Reshaping a minibinder for a Cytophagales metal-chelating protein

The target is a zinc- or iron-chelating protein from Cytophagales, and the sequence used here may be one domain of it. Its binding site is mostly helical and mixes hydrophobic, polar and charged side chains.

Target sequence: MRQYLHHNDFGCISRCPSGCCLHLYFGNVALCLKADELTEWRRMTARLYQQHAPRLMDPAARCITIPSPVSCQAFVFTLEEVFLLHDLLMSANLLLEAELILAGGATQ

Starting minibinder, 85 residues: NSEEEEEEEEEEVEEEELELFEAFLRDKARTLIKLIEKMKEQGVSYEQIIAVLERLAERYGPDDPVVPVIRELIEEVMEEMAEEQ

The predicted pose of the binder on its target:
């Protein structure tokens, strides 16, 4: 059974049943993210939101580019989509990092 | 009047951005509260819960707005621990 970590109006993020990666879903896309990629995407989406929010004249414009893991491909998002992606990634990041800390240094 | 209209428009944008940001942080606070409740259900002690939260806050750095949220929850867990003495 897939364990959902968070969902919103744009997509969802869940744990792979084997626990090897995270599945990020949005639109018709499914990405497999490892822990360091999750952290990189969380930081990138936060930065892009802060950079574009005060300057974007049309918030519905699909103009914010994020590189794909596949070369020669990029995702292009609206400002709201970047915000909602960050929301998914932040929730997942908080939960998984807490689990690592608990497993690595705390007794149950 | 045009200067007042510009100031009113800027204030409306700032209020909307602040409201969105505050809702985001409240949602992350709810996520952390559920995590804390789950740790309690699994038998993790209050001291260990506090230690997990402190190390979590260190991973985000002092400028990340989620850190004050984590710190507030640490204080709440400390208060609960003290009341159970």
């Amino acid at each position: 059974m897939r364990q959902y970590l968070h969902h919103n109006d744009f997509g969802c993020i869940s744990r792979c049943p084997s626990g090897c990666c995270l599945h990020l879903y949005f639109g018709n896309v499914a990405l497999c993210l490892k822990a360091d990629e999750l952290t990189e995407w969380r930081r990138m989406t936060a930065r892009l939101y802060q950079q574009h929010a005060p300057r974007l004249m049309d918030p519905a414009a699909r103009c914010i580019t994020i590189p794909s893991p596949v070369s020669c491909q990029a995702f292009v998002f609206t400002l709201e989509e970047v915000f909602l992606l960050h929301d998914l990634l932040m929730s997942a990041n908080l939960l998984l990092e807490a689990e690592l800390i608990l497993a690595g240094g705390a007794t149950q | 009047n045009s200067e007042e209209e510009e100031e009113e428009e800027e204030e409306e944008v700032e209020e909307e951005e602040l409201e969105l940001f505050e809702a985001f942080l409240r949602d992350k606070a709810r996520t952390l509260i559920k995590l804390i409740e789950k740790m309690k259900e699994q038998g993790v002690s209050y001291e260990q819960i506090i230690a997990v939260l402190e190390r979590l806050a260190e991973r985000y750095g002092p400028d990340d707005p989620v850190v004050p949220v984590i710190r507030e929850l640490i204080e709440e867990v400390m208060e609960e621990m003290a009341e159970e003495q």

None of these binders has been made or tested, so structures and binding effects alike are predictions.

At the start, the binder's first helix runs along the target from F83 to L102, while its second helix meets target L94, E97 and I101. Each variant is built on the best design so far and compared with it. Substitutions always refer to the binder.

For the K28->R + R59->A + D64->N variant, the predicted strength of binding shrinks sharply. Binder K28 originally forms a salt bridge with target D87 and a hydrogen bond with S91, binder R59 rests on target I101, and binder D64 grazes the site from a loop. The variant cannot be placed reliably, so its new contacts are unknown, and no single substitution can be blamed.

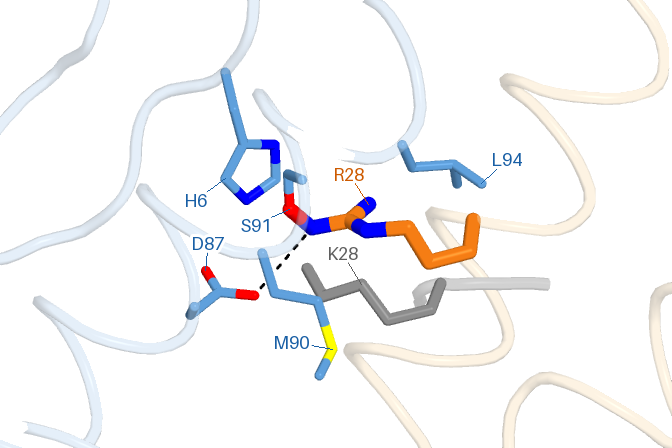
K28->R, with the old side chain in gray, the new one in orange, and target residues including D87, M90 and S91 in blue. Here and below, any dashes link polar atoms that lie close in one sampled model; some don't hold up in repeat predictions, and the text doesn't count them.

Per the model, L32->A + K38->R + V44->T probably lowers affinity for the target a great deal. Binder L32 brushes target L94, binder V44 sits against target L102, and binder K38 has no steady partner. No dependable pose emerges. Trimming one hydrophobic side chain and making another polar may weaken the interface or the binder's own fold.

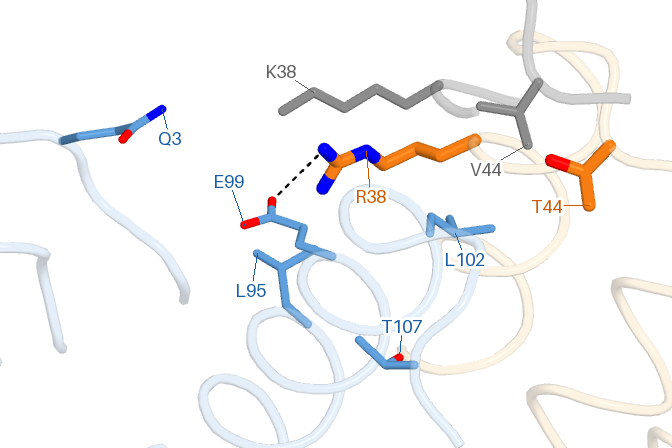
K38->R and V44->T with target L95, E99 and L102.

Against the target, the D64->M variant is predicted to perform far worse than the best design so far. Binder D64 only skims target R42 and M90, so direct contacts hardly explain why the variant has no reliable pose. The aspartate may supply a useful negative charge near the arginine, or help shape its loop.

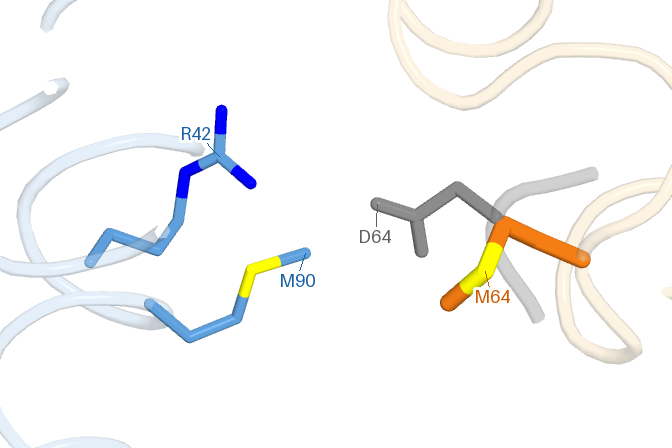
D64->M, laid onto the earlier design's pose, with target R42 and M90.

For the E17->H + L20->V + M39->K variant, the computed strength of binding shrinks. The new histidine meets target A53, but the shorter valine lets go of target F83 and the lysine scarcely reaches target L102. The pose shifts, bringing binder F21 onto target A46, Y49 and Q50 while binder F24 leaves target M90. The new packing apparently fails to repay the losses.

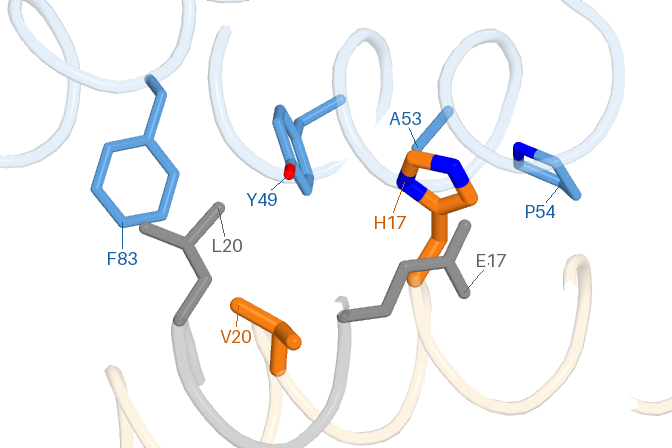
E17->H and L20->V with target Y49, A53, P54 and F83.

Per the model, E9->G + E19->R + T31->L probably boosts affinity for the target. Leucine at binder position 31, in the first helix, keeps threonine's contact with target L95 and adds S91, although binder K28 loses target M90. Positions 9 and 19 have no steady target contact before or after. Fuller packing is a plausible cause, but so is removing negative charge opposite a site with acidic residues. All three substitutions are carried forward.

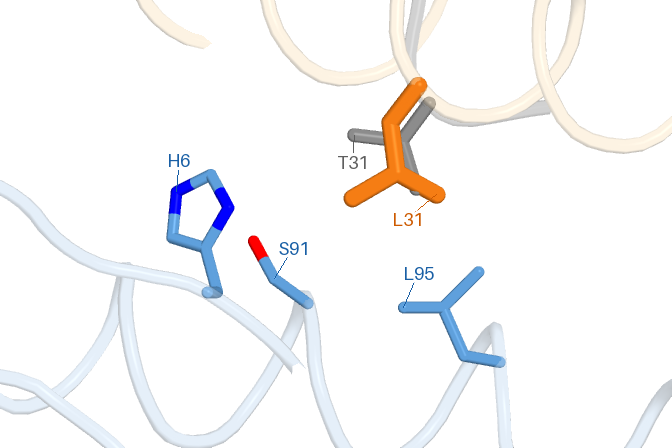
T31->L with target H6, S91 and L95.

Against the target, the F24->H variant is expected to perform far worse than the best design so far. Binder F24 spreads its ring over target F83, H86, D87 and M90. Histidine is smaller and more polar, which probably suits this partly greasy patch poorly, and the binder no longer docks convincingly.

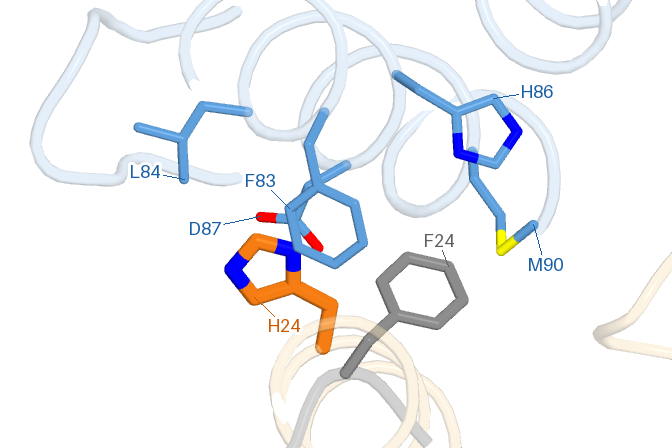
F24->H with target F83, H86, D87 and M90.

For the F24->Y + D27->P + Y60->R variant, the modelled strength of binding falls steeply. Tyrosine retains only a faint touch on target F83, and proline, while removing a charge near target D87, may distort the first helix. Arginine at position 60 forms a salt bridge with target E97, but loses tyrosine's packing on target R42 and M90 and puts a positive charge beside R42. A new salt bridge does not guarantee a net gain.

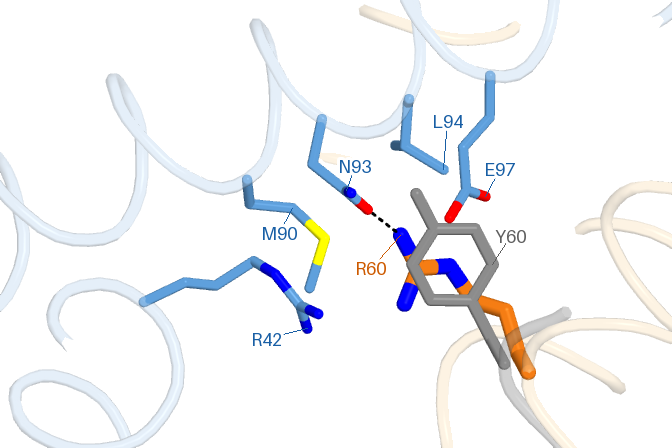
Y60->R with target R42, N93, L94 and E97.

Per the model, L56->A probably lowers affinity severely. From the second helix, binder L56 contacts target L94, E97, A98 and I101. With alanine there is no trustworthy pose, most likely because a lone methyl group cannot fill the space that leucine occupies between the two proteins.

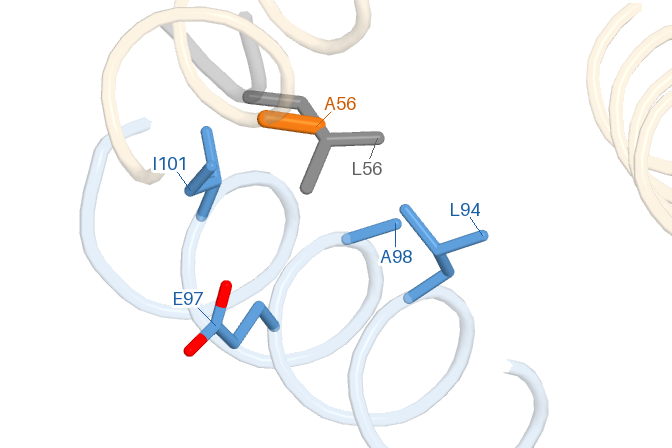
L56->A, laid onto the earlier design's pose, with target L94, E97, A98 and I101.

Against the target, the L20->R + L35->R + R59->Q variant is predicted to do far worse than the best design so far. The two binder leucines cover target F83 and A98, respectively, and binder R59 by now forms a salt bridge with target E97. The variant's placement is uncertain. Charges at hydrophobic contacts and the loss of an ion pair could each contribute.

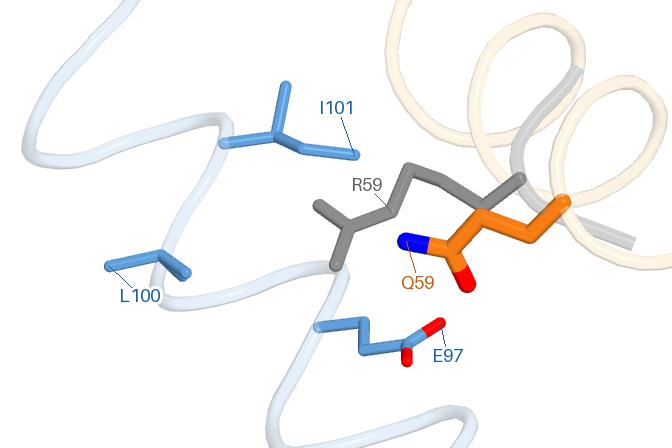
R59->Q, laid onto the earlier design's pose, with target E97, L100 and I101.

For the V52->P variant, the predicted strength of binding drops sharply. Binder V52 nestles among target A98, I101 and L102. Proline lacks the backbone hydrogen needed for regular helical bonding, so it may disrupt the second helix, which would explain why no clear bound arrangement appears.

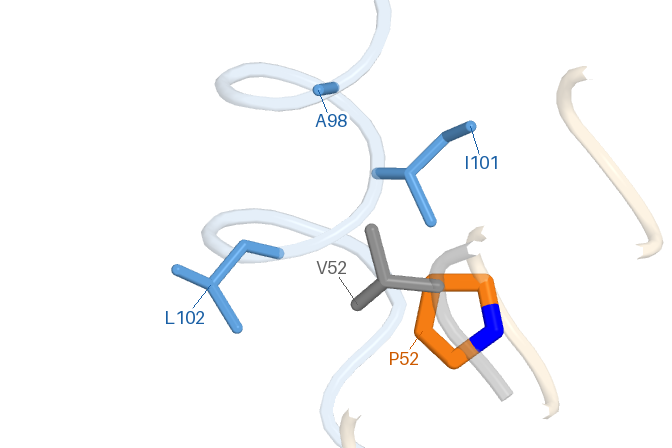
V52->P, laid onto the earlier design's pose, with target A98, I101 and L102.

Per the model, F24->S + K28->H + L56->A probably lowers affinity greatly. The variant gives up the ring on target F83, the lysine paired with target D87 and the leucine on target L94 and I101, and it finds no dependable pose. L56->A is already very damaging alone, so this result says little about the other two substitutions.

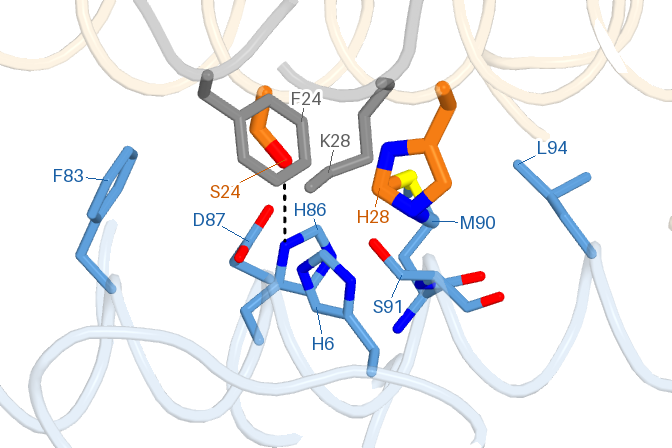
K28->H and F24->S with target F83, H86, D87 and M90.

Against the target, the V52->W variant is modelled as far worse than the best design so far. Of valine's partners, tryptophan keeps only target I101. The pose shifts, and although binder L32 and M39 gain contacts, binder F24, L31 and V44 lose target M90, L95 and L102, respectively. The large ring seems to push the binder out of register.

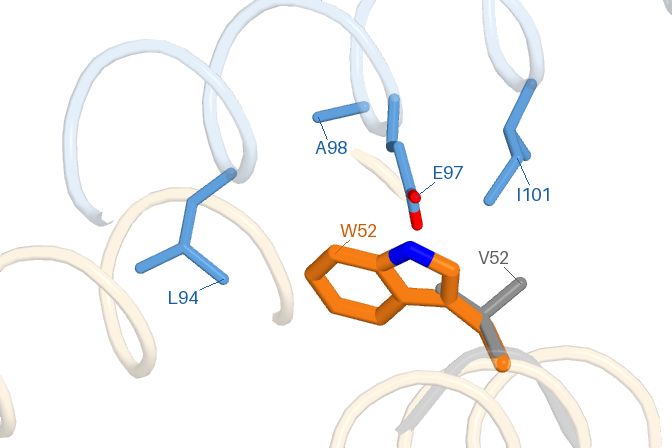
V52->W, with the old binder laid onto the new pose, beside target L94, E97, A98 and I101.

For the V52->F + Y60->L + D64->K variant, the computed strength of binding shrinks greatly. Phenylalanine keeps valine's partners, so extra bulk at position 52 need not erase them. Leucine at position 60 touches target E97 but loses the hydrogen bond to it, along with packing on target R42, M90 and L94. Lysine brings a positive charge near target R42. These last two changes are plausible causes, though neither is isolated.

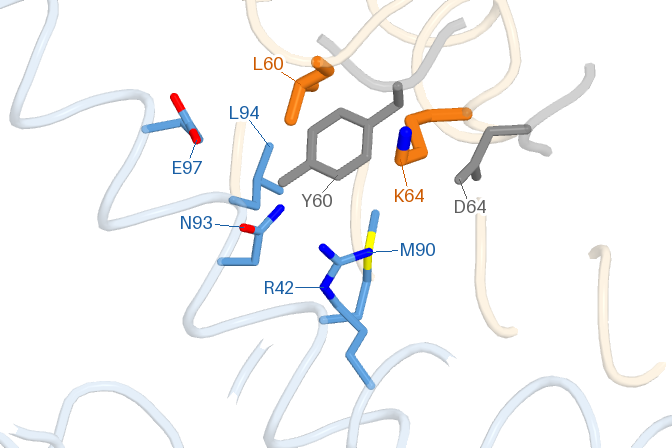
Y60->L and D64->K with target R42, M90, L94 and E97.

Per the model, R59->E probably lowers affinity by a wide margin. Binder R59 lies against target E97 and pairs with its charge. Glutamate would turn that attraction into repulsion, a likely reason why the variant cannot be docked with any certainty.

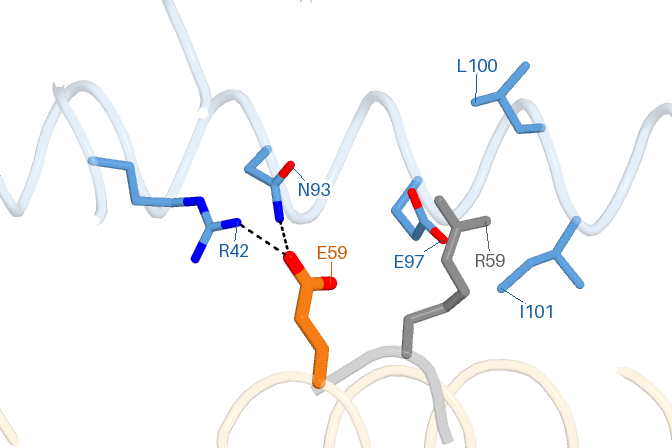
R59->E with target N93, E97, L100 and I101.

Against the target, the L35->G + R59->E + Y60->K variant is expected to fare far worse than the best design so far. It repeats the charge reversal opposite target E97, removes the leucine on target A98 and replaces the ring on target R42, M90 and L94. No reliable pose remains. Glycine may also loosen the first helix, but R59->E could account for the result alone.

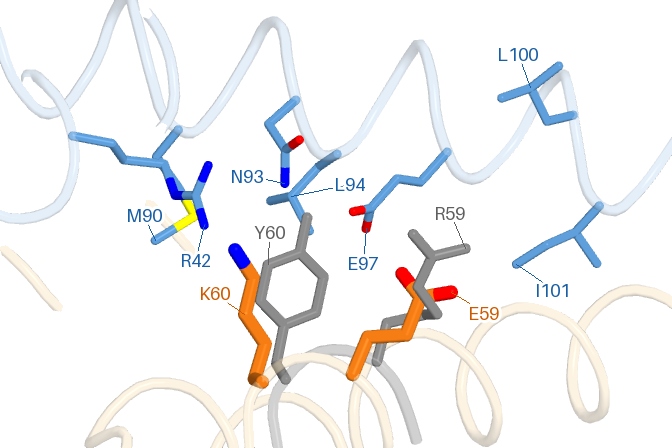
Y60->K and R59->E with target R42, M90, L94 and E97.

For the D27->S variant, the predicted strength of binding grows. Binder D27 holds a negative charge close to target D87, whereas the small, neutral serine merely brushes it. Binder K28, L32 and L35 also gain packing on target M90, L94 and L95, respectively. Relieving the repulsion appears to let the first helix settle closer, and D27->S is carried forward.

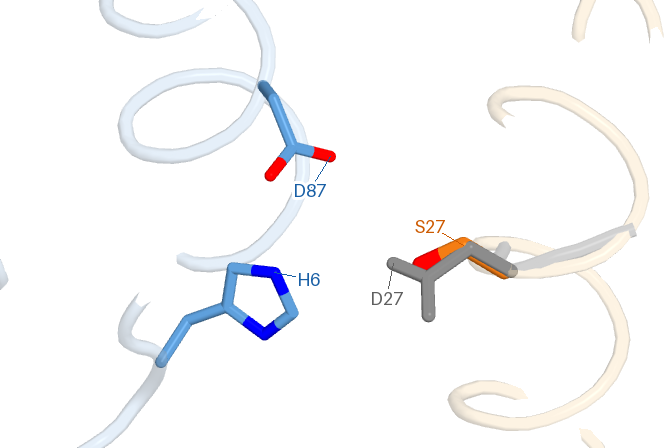
D27->S with target H6 and D87.

Per the model, L20->N probably leaves affinity about the same. In the best design so far, binder L20 no longer has a steady target contact. Asparagine reaches target F83, but binder L32 loses target L94 and binder L35 loses target L95 and A98. Gains and losses may roughly cancel, and the leucine stays.

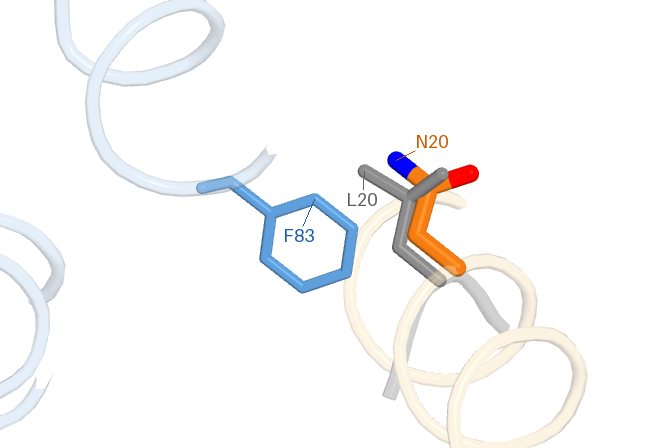
L20->N with target F83.

Against the target, the K28->H variant is predicted to perform better than the best design so far. Binder K28 has by now lost its salt bridge and contacts only target M90, while histidine lies against both M90 and H86. Binder Y60 gains target N93 and binder V66 gains target M90, though binder L56 leaves target L94. A compact ring seems to fit better than an unpaired lysine, a benefit not seen in the earlier combination with F24->S + L56->A. The substitution is kept.

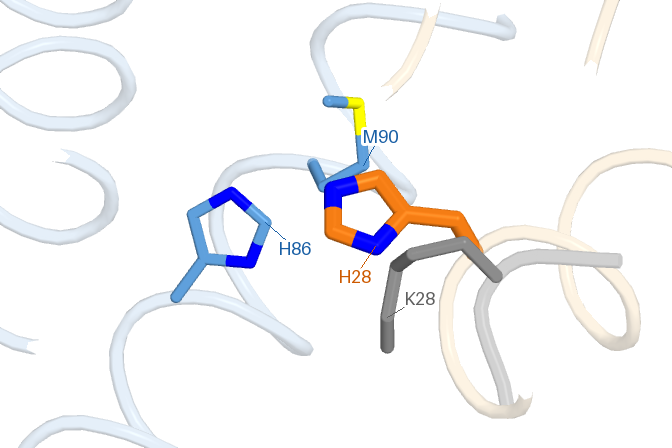
K28->H, with the old binder laid onto the new pose, beside target H86 and M90.

The best design overall carries E9->G + E19->R + D27->S + K28->H + T31->L. It is predicted to bind far better than the starting design, and its interface is modelled with confidence.

Final sequence: NSEEEEEEGEEEVEEEELRLFEAFLRSHARLLIKLIEKMKEQGVSYEQIIAVLERLAERYGPDDPVVPVIRELIEEVMEEMAEEQ

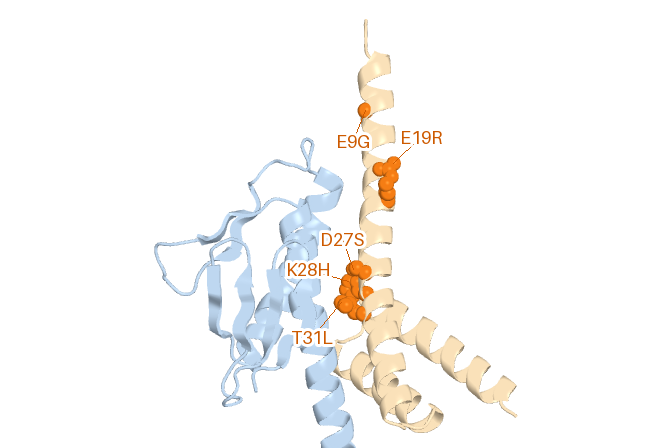
The whole final complex, with the target in pale blue, the binder in pale orange and the side chains that differ from the start as orange spheres.

Along the binder's first helix, the predictions favor a largely hydrophobic face. Phenylalanine at position 24 ends up among target A46, Y49, Q50, F83 and H86. A small neutral residue suits position 27, near target F83 and D87, and histidine suits position 28, against target H86 and M90. Leucines at 31, 32 and 35 cover the target from M90 to A98, though none is varied alone, while position 20 tolerates asparagine.

In the second helix and the loop after it, the predictions favor compact valine at 52 and full-sized leucine at 56, both against target I101. They also favor matched charges: arginine at 59 for target E97, and aspartate at 64, which in the final model pairs with target R42. Tyrosine at 60 packs against target R42 and L94 and hydrogen bonds to N93, although its replacements appear only in combinations. The changes to avoid are shrinking the central hydrophobic side chains or making them polar, putting proline or tryptophan at 52, and setting a negative charge opposite target D87 or E97.